# Mutating a minibinder against a VRR-NUC domain-containing protein

The target is a VRR-NUC domain-containing protein from Rubrobacter calidifluminis.

Target sequence: MKNARVLREEYLRELDFSISEKNFTTRVKGIFRAAGWLTYHTWNSKHSDAGFPDLICVKDERIVAIELKVGRNRPTGHQRRWLEALARAGIETYVMWPRYEPEITKIAAGESSAREGKLEKR

Starting binder sequence: MSELEKFLMFERLINLILQYVDVALSGKLSREEKKRKKAELIELLKKIIRQDKKDEREEAEEAAAAQ

Computed backbone of the complex, before any changes:
């Protein structure tokens, strides 16, 4: 018999696998735009390298840099180095999976993370 | 927007952010100077992103008109 913690983790995993990264990106952009942010989806081809974050969002005096992941995917070493450098420079940084959509909504609504400049652990 | 134009916009945006990061991490700025530099970065990014949104809207209007 599975305990409640195992069942919850299975549910959260299902959320993370429920959507493609492309569609999740569109959803997150929509959340930020609806909250009044200017959003930029970084163009990432073979000419854009080094793991720069997927989204840059700006509003008022805030810059938010976001790396988006789905499924079991995690940031690469290059992506982590970028996020860490941005965070140390005072830019809010996040790694976001679909399970964190409620937190994404709070960040966009103006609730600052008390962990400004920190990667969210999964 | 062409792939070249998208690439050049991306390069411009990254270079602005990198210039800020280099200065912010240099250890040479006071808290107030860092805040001012960040505000300058934010205003530049807003200009770039606003132009990108304008171009996307114009492309969508042209595509719709071509129907």
């Amino acid at each position: 018999m599975k305990n409640a913690r195992v069942l919850r983790e299975e549910y959260l995993r299902e959320l993370d696998f429920s959507i493609s990264e492309k569609n999740f990106t569109t959803r997150v952009k929509g959340i930020f735009r609806a909250a009044g942010w200017l959003t930029y989806h970084t163009w990432n081809s073979k000419h854009s390298d080094a793991g720069f974050p997927d989204l840059i969002c700006v509003k008022d005096e805030r810059i938010v840099a976001i790396e988006l992941k789905v499924g079991r995917n995690r940031p690469t070493g290059h992506q982590r180095r970028w996020l860490e450098a941005l965070a140390r420079a005072g830019i809010e940084t996040y790694v976001m999976w679909p399970r964190y959509e409620p937190e994404i909504t709070k960040i966009a609504a103006g609730e600052s993370s008390a962990r400004e400049g920190k990667l969210e652990k999964r | 927007m062409s792939e070249l134009e998208k690439f050049l916009m991306f390069e411009r945006l990254i270079n602005l952010i990198l210039q800020y990061v280099d200065v912010a991490l240099s250890g040479k700025l006071s808290r107030e100077e860092k805040k001012r530099k960040k505000a300058e970065l934010i205003e530049l990014l807003k200009k770039i992103i606003r132009q990108d949104k304008k171009d996307e809207r114009e492309e969508a209007e042209e595509a719709a008109a071509a129907q």

All structures and outcomes here are computed predictions, and none has been tested by experiment.

## Design 1: p.Ile42Val

Taken alone, the p.Ile42Val variant is predicted to bind about as tightly as the running best, which is the starting binder. Ile42, in the binder's second helix, rests against target Glu61, Arg62 and Ile63. Valine keeps the branched, nonpolar shape with one carbon fewer and loses only Arg62, which suggests that this contact is dispensable. The mutation is not kept.

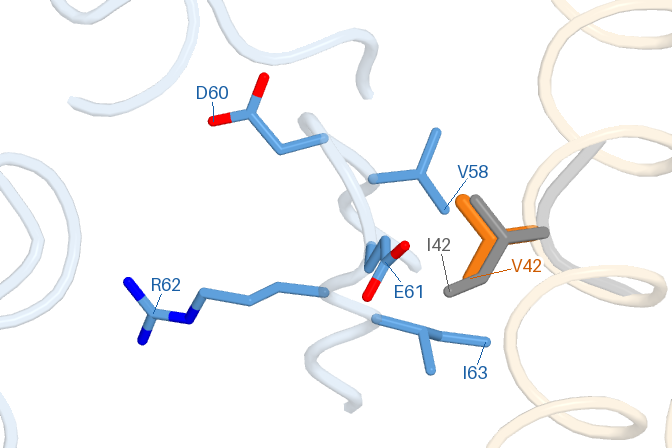
The p.Ile42Val site with target Val58 and Asp60 to Ile63, showing the old side chain in gray, the new in orange and target residues in blue. Here and below, any dashes link polar atoms that lie close in one sampled model; the text counts only contacts that most of the models share.

## Design 2: p.Leu25Val

With p.Leu25Val on the binder, predicted affinity roughly matches the running best. Leu25, in the first helix, lies against Arg88 and Ala89 of a target helix. The shorter valine reaches both, so a smaller nonpolar group seems enough to cover this spot. Leucine stays.

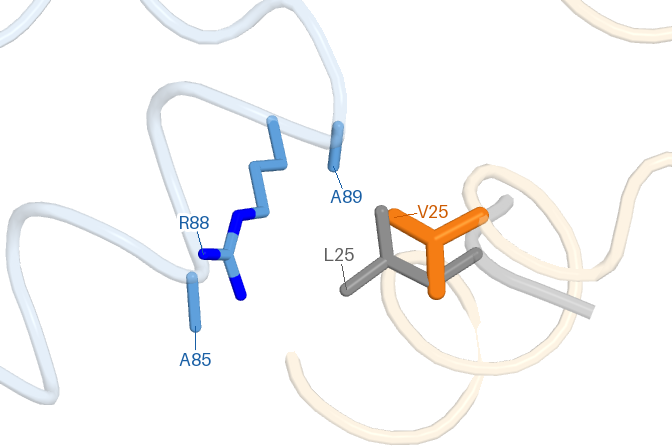
The p.Leu25Val site with target Ala85, Arg88 and Ala89.

## Design 3: p.Ala24Ile

The binder with p.Ala24Ile is a predicted hit comparable to the running best. At this first-helix position, both alanine and the bulkier isoleucine touch only target Ala89, so the extra carbons find no new partner.

Elsewhere, binder Glu56 gains a salt bridge to target Arg33, binder Ile42 trades target Arg62 for Val58, and binder Lys46 loses its hydrogen bond to the backbone of target Asp60. These shifts may offset one another or simply matter little. Alanine stays.

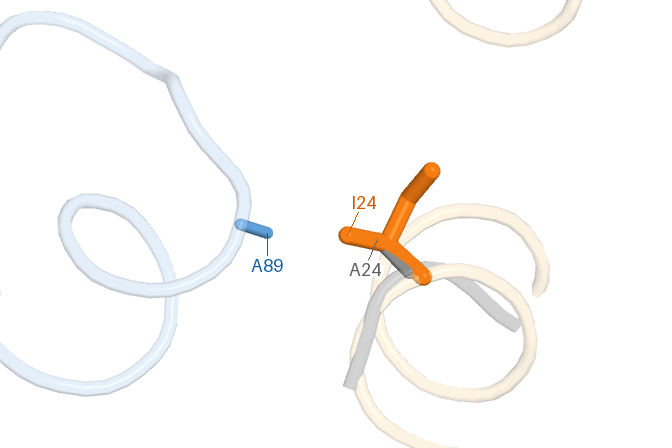
The p.Ala24Ile site with target Ala89.

## Design 4: p.Asp52Asn

For p.Asp52Asn, the computed change in binding is negligible. Asp52, in the binder's second helix, leans against target Tyr40. Asparagine is similar in size but uncharged, and it makes no lasting contact with the target. Neither the charge nor this touch on the ring appears to contribute much, and the running best is unchanged.

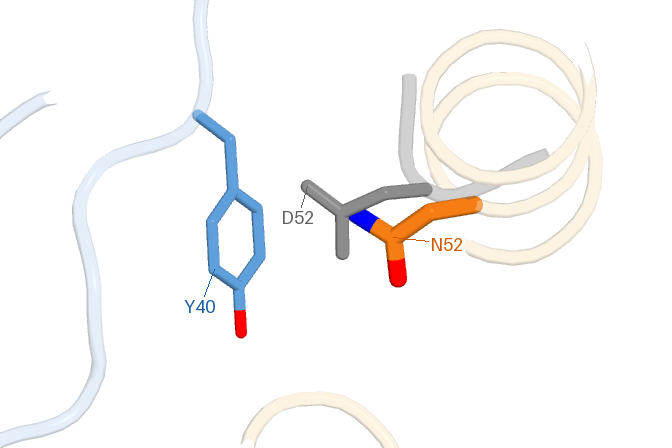
The p.Asp52Asn site with target Tyr40.

## Design 5: p.Asp52Ser

The next design, p.Asp52Ser, brings no real predicted change from the running best. The smaller serine also lets go of target Tyr40, and binder Phe10 slips away from target Ser48. Together with the asparagine result, this suggests that binder position 52 is peripheral and accepts other small polar residues. Aspartate remains.

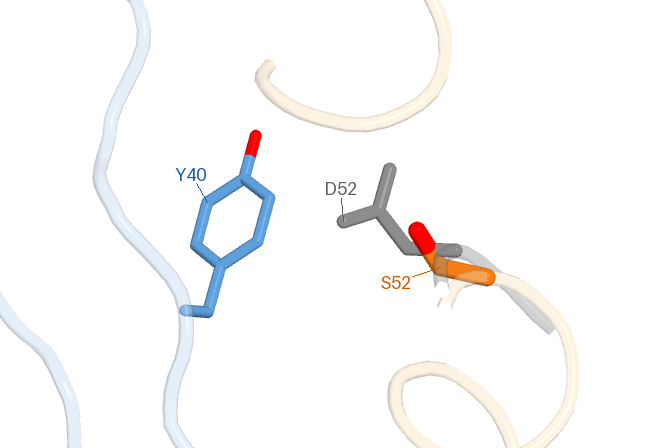
The p.Asp52Ser site with target Tyr40.

## Design 6: p.Tyr20Gly

The variant p.Tyr20Gly gives a large loss in predicted affinity. Tyr20, in the binder's first helix, lies against target Ala89 and Ile91 and forms a hydrogen bond with the Ala89 backbone. Tyrosine suits such a site because its ring covers nonpolar surface while its hydroxyl can meet an exposed backbone group.

Glycine offers neither, and it may also loosen the helix. The variant cannot be placed reliably on the target, so its contacts are unknown. The mutation is discarded.

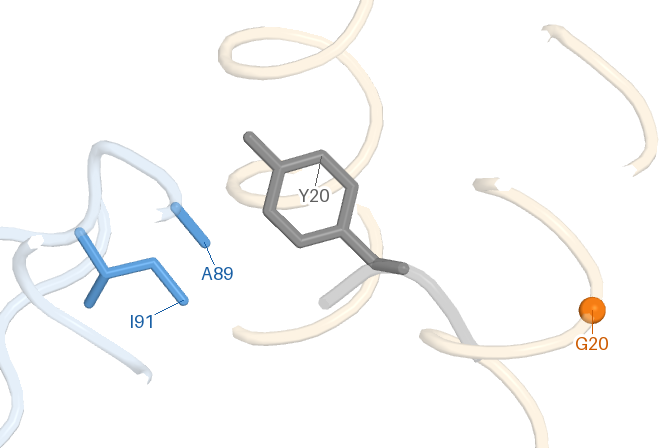
The p.Tyr20Gly variant laid onto the earlier design's pose, with target Ala89 and Ile91.

## Design 7: p.Glu11Asn

On its own, p.Glu11Asn is expected to leave binding about as tight as in the running best. Neither glutamate nor asparagine at this first-helix position holds a contact with the target, which probably explains why the charge can go. Binder Glu3 gains a hydrogen bond to target Trp43 and binder Phe10 loses target Ser48, with no evident net effect. Glutamate stays.

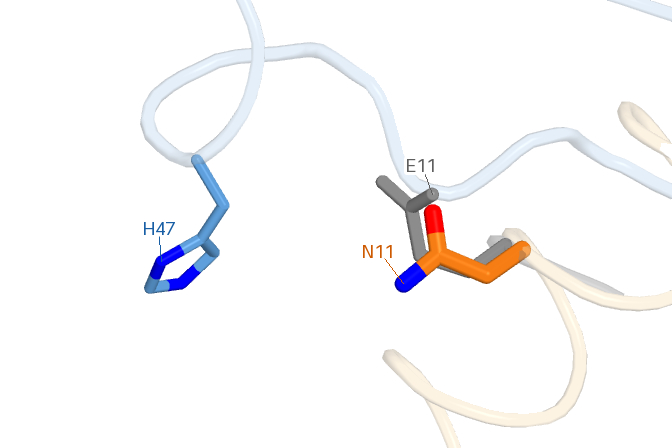
The p.Glu11Asn site with target His47.

## Design 8: p.Ile17Val

With p.Ile17Val, modelled affinity is about level with the running best. Ile17, in the binder's first helix, meets a hydrophobic patch formed by target Phe52 and Ile56. Valine keeps Phe52 but falls short of Ile56, while binder Glu3 again forms a hydrogen bond with target Trp43. The patch seems to tolerate a slightly smaller nonpolar residue, but the mutation is not carried forward.

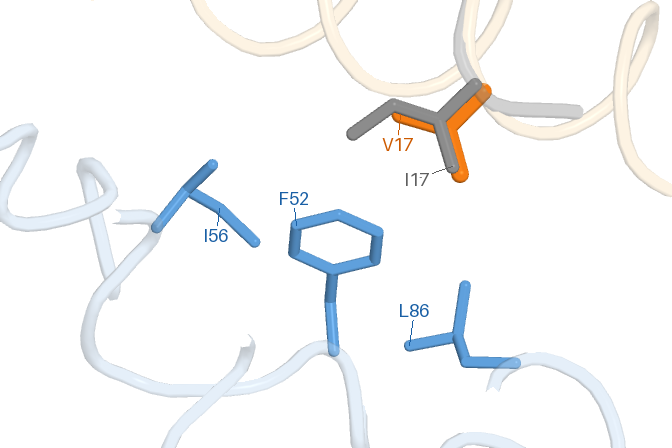
The p.Ile17Val site with target Phe52, Ile56 and Leu86.

## Design 9: p.Ile49Val

The binder with p.Ile49Val is predicted to be a weaker hit than the running best. Ile49, in the second helix, lies along a target strand, touching Leu38, Thr39 and Tyr40. Valine retains Leu38 and Tyr40 but loses Thr39 between them.

The same trimming is tolerated at binder positions 17 and 42, so the fit here is probably closer, with the extra carbon filling space against the strand. Isoleucine is retained.

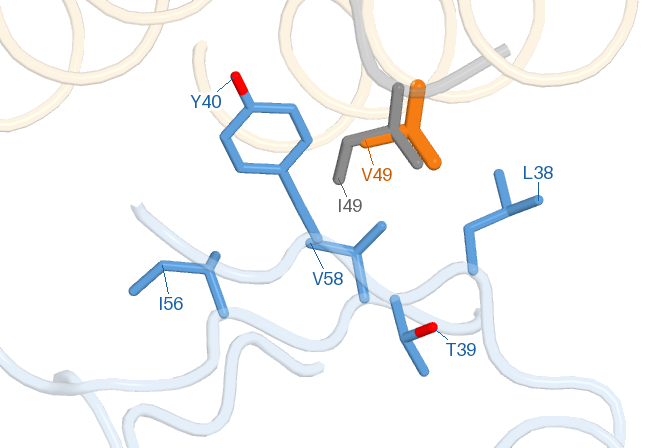
The p.Ile49Val site with target Leu38, Thr39, Tyr40, Ile56 and Val58.

## Design 10: p.Glu3Gln

The predicted binding change for p.Glu3Gln is essentially none. Glu3, near the start of the binder's first helix, only grazes target Trp43, and glutamine does the same. So marginal a contact appears indifferent to whether the side chain ends in an acid or an amide. The running best stands.

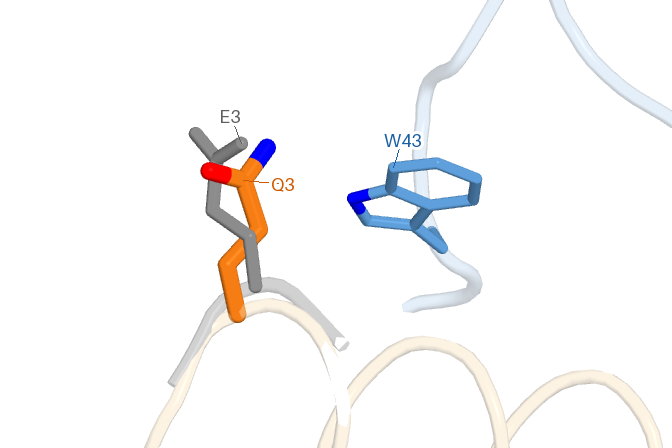
The p.Glu3Gln site with target Trp43.

## Design 11: p.Lys46His

The p.Lys46His design is a large predicted regression from the running best. Lys46, in the binder's second helix, lays its aliphatic stem against target Leu38 and Val58 and forms a hydrogen bond with the backbone of target Asp60. Histidine keeps the nonpolar contacts but not the bond.

A shorter, stiffer and mostly neutral side chain plausibly cannot stand in for lysine's flexible, charged tip. However, the same bond disappears with p.Ala24Ile at no predicted cost, so its loss alone does not explain the size of the drop. Lysine stays.

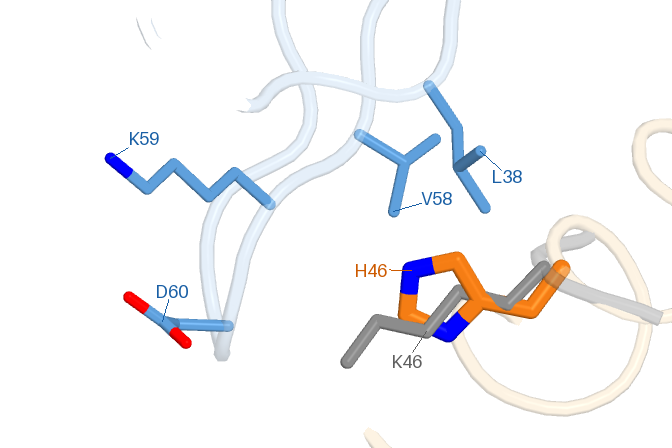
The p.Lys46His site with target Leu38, Val58, Lys59 and Asp60.

## Design 12: p.Tyr20Ser

The variant p.Tyr20Ser leads to a steep fall in predicted affinity. As with glycine, no dependable placement on the target emerges. Serine has a hydroxyl, but holds it close to the binder's own backbone and has no ring to cover target Ala89 and Ile91. Both results suggest that this position needs tyrosine's bulk and reach, though they do not separate the value of the ring from that of the hydrogen bond. Tyrosine is retained.

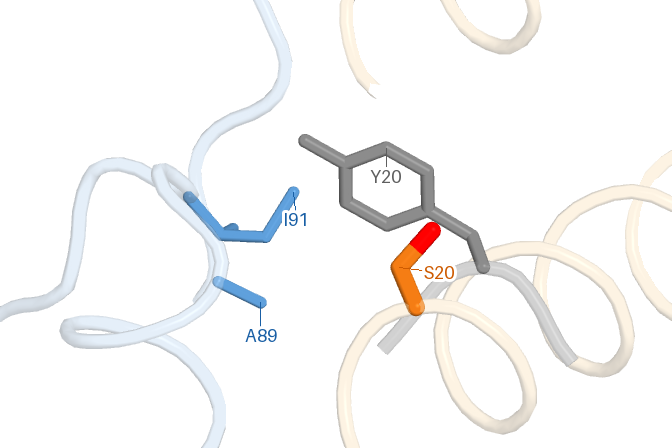
The p.Tyr20Ser site with target Ala89 and Ile91.

## Design 13: p.Phe7Met

By itself, p.Phe7Met is predicted to bind much as the running best does. Phe7, in the binder's first helix, touches target Trp43 and His47. Methionine keeps Trp43 and gives up His47, while binder Phe10 loses target Ser48. A flexible nonpolar chain apparently serves as well as a ring beside the tryptophan. The starting binder remains the running best.

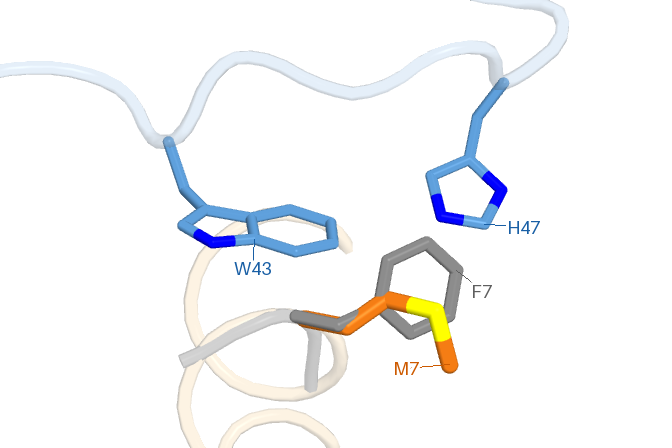
The p.Phe7Met site with target Trp43 and His47.

## Design 14: p.Ile14Lys

With p.Ile14Lys on the binder, predicted affinity increases relative to the running best. Ile14, in the first helix, touches only target Phe52. Lysine keeps that contact, extends to target Trp82 and forms a salt bridge with target Asp49.

The site offers aromatic rings with an acid nearby, which probably suits a long hydrocarbon stem ending in a positive charge. The gain comes even though binder Phe10 loses target Ser48 and binder Lys46 loses its bond to target Asp60. This design becomes the running best.

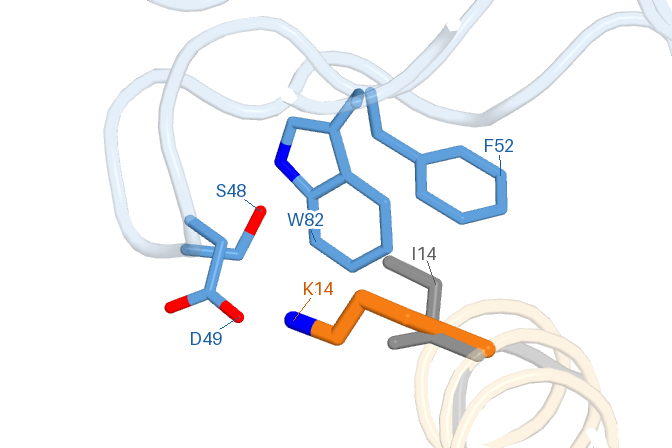
The p.Ile14Lys site with target Ser48, Asp49, Phe52 and Trp82.

## Design 15: p.Lys53Met

The binder with p.Lys53Met, added on top of Lys14, is a stronger predicted hit than the running best. Lys53, in the second helix, merely brushes target Leu38, whereas methionine settles against both Leu38 and Arg33. An uncharged chain can plausibly nestle against the leucine and the arginine's stem without bringing like charges together.

Other shifts may contribute. Binder Met9 gains target Tyr40, binder Lys46 regains its bond to target Asp60, and binder Glu3 exchanges a packing contact with target Trp43 for a hydrogen bond. The running best now carries both Lys14 and Met53.

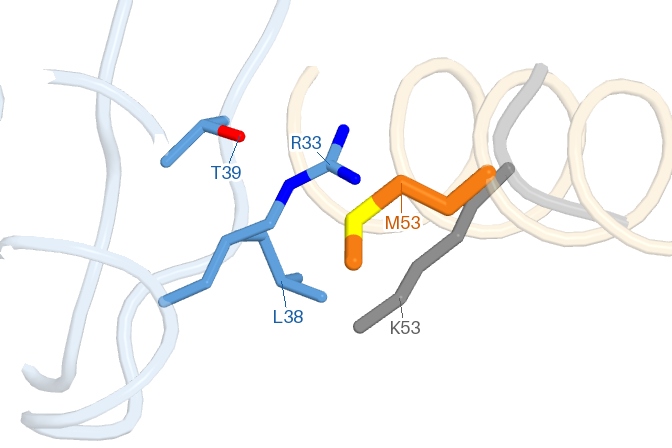
The p.Lys53Met site with target Arg33, Leu38 and Thr39.

## Design 16: p.Lys6Arg

For p.Lys6Arg, the computed binding shows little change from the running best. Lysine and arginine at this first-helix position both lie against target Trp43, as long, positively charged side chains often do against an indole ring. Binder Phe10 recovers target Ser48, a contact that comes and goes without tracking the outcomes. Lysine stays.

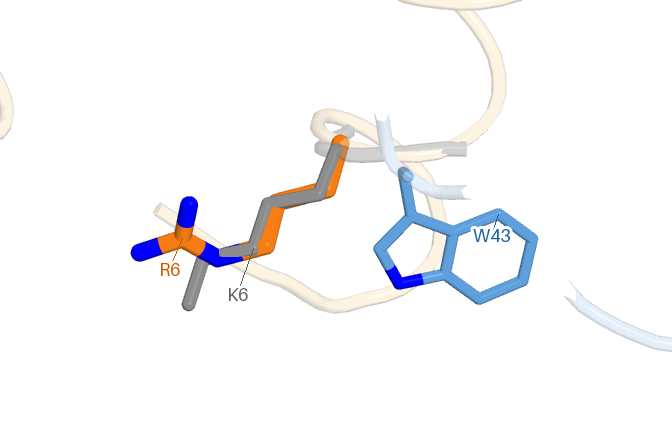
The p.Lys6Arg site with target Trp43.

## Design 17: p.Ile17Met

The p.Ile17Met design amounts to no appreciable predicted change from the running best. In the current binder, Ile17 touches only target Ile56. Methionine adds target Phe52, and binder Lys46 picks up target Val58, yet the extra contacts bring no evident benefit. Along with the valine result, this suggests a hydrophobic site that is forgiving about shape. The mutation is not kept.

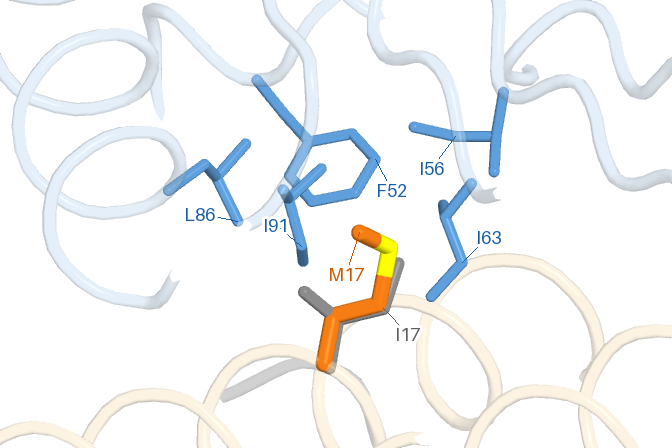
The p.Ile17Met site with target Phe52, Ile56, Ile63, Leu86 and Ile91.

## The overall best

The best design is p.Ile14Lys + p.Lys53Met, which is predicted to bind better than the starting binder and has a confidently modelled interface.

Final binder sequence: MSELEKFLMFERLKNLILQYVDVALSGKLSREEKKRKKAELIELLKKIIRQDMKDEREEAEEAAAAQ

In this complex, binder Lys14 still lies against target Phe52 and Trp82, but its salt bridge to target Asp49 is not seen, so that bridge is the less certain part of its contribution. Binder Glu56, just past Met53, forms salt bridges with target Lys29 and Arg33.

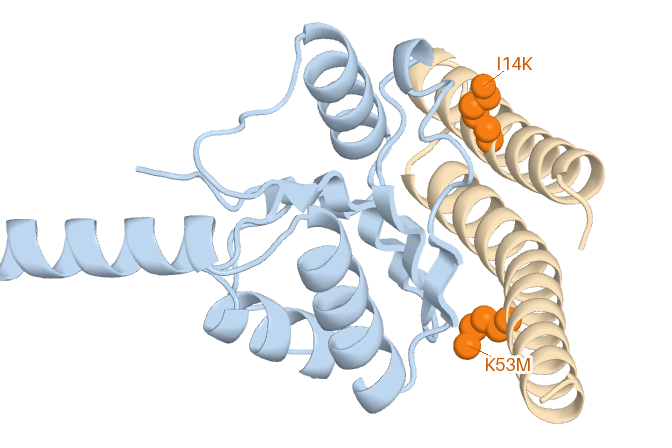
The whole final complex, with the target in pale blue, the binder in pale orange and the side chains that differ from the start as orange spheres.

## What this target wants from a binder

The predictions favor two helices covering a largely hydrophobic surface, with long side chains reaching polar groups at its margins. On the binder's first helix, they favor tyrosine at position 20, against target Ala89 and Ile91, and lysine at 14, across target Phe52 and Trp82. Binder Phe10 and Leu13 also cover target Tyr40 and Phe52, although no mutation tests them.

On the second helix, they favor lysine at 46 to reach the backbone of target Asp60, isoleucine at 49 to fit the strand from target Leu38 to Tyr40, and uncharged methionine at 53 beside target Arg33 and Leu38.

Binder positions 7, 17, 24, 25 and 42 accept the nonpolar alternatives tried, and 3, 6, 11 and 52 accept the polar ones, all without predicted gain. The changes to avoid, on these predictions, are shrinking binder Tyr20 to glycine or serine, replacing Lys46 with histidine and, less severely, trimming Ile49 to valine.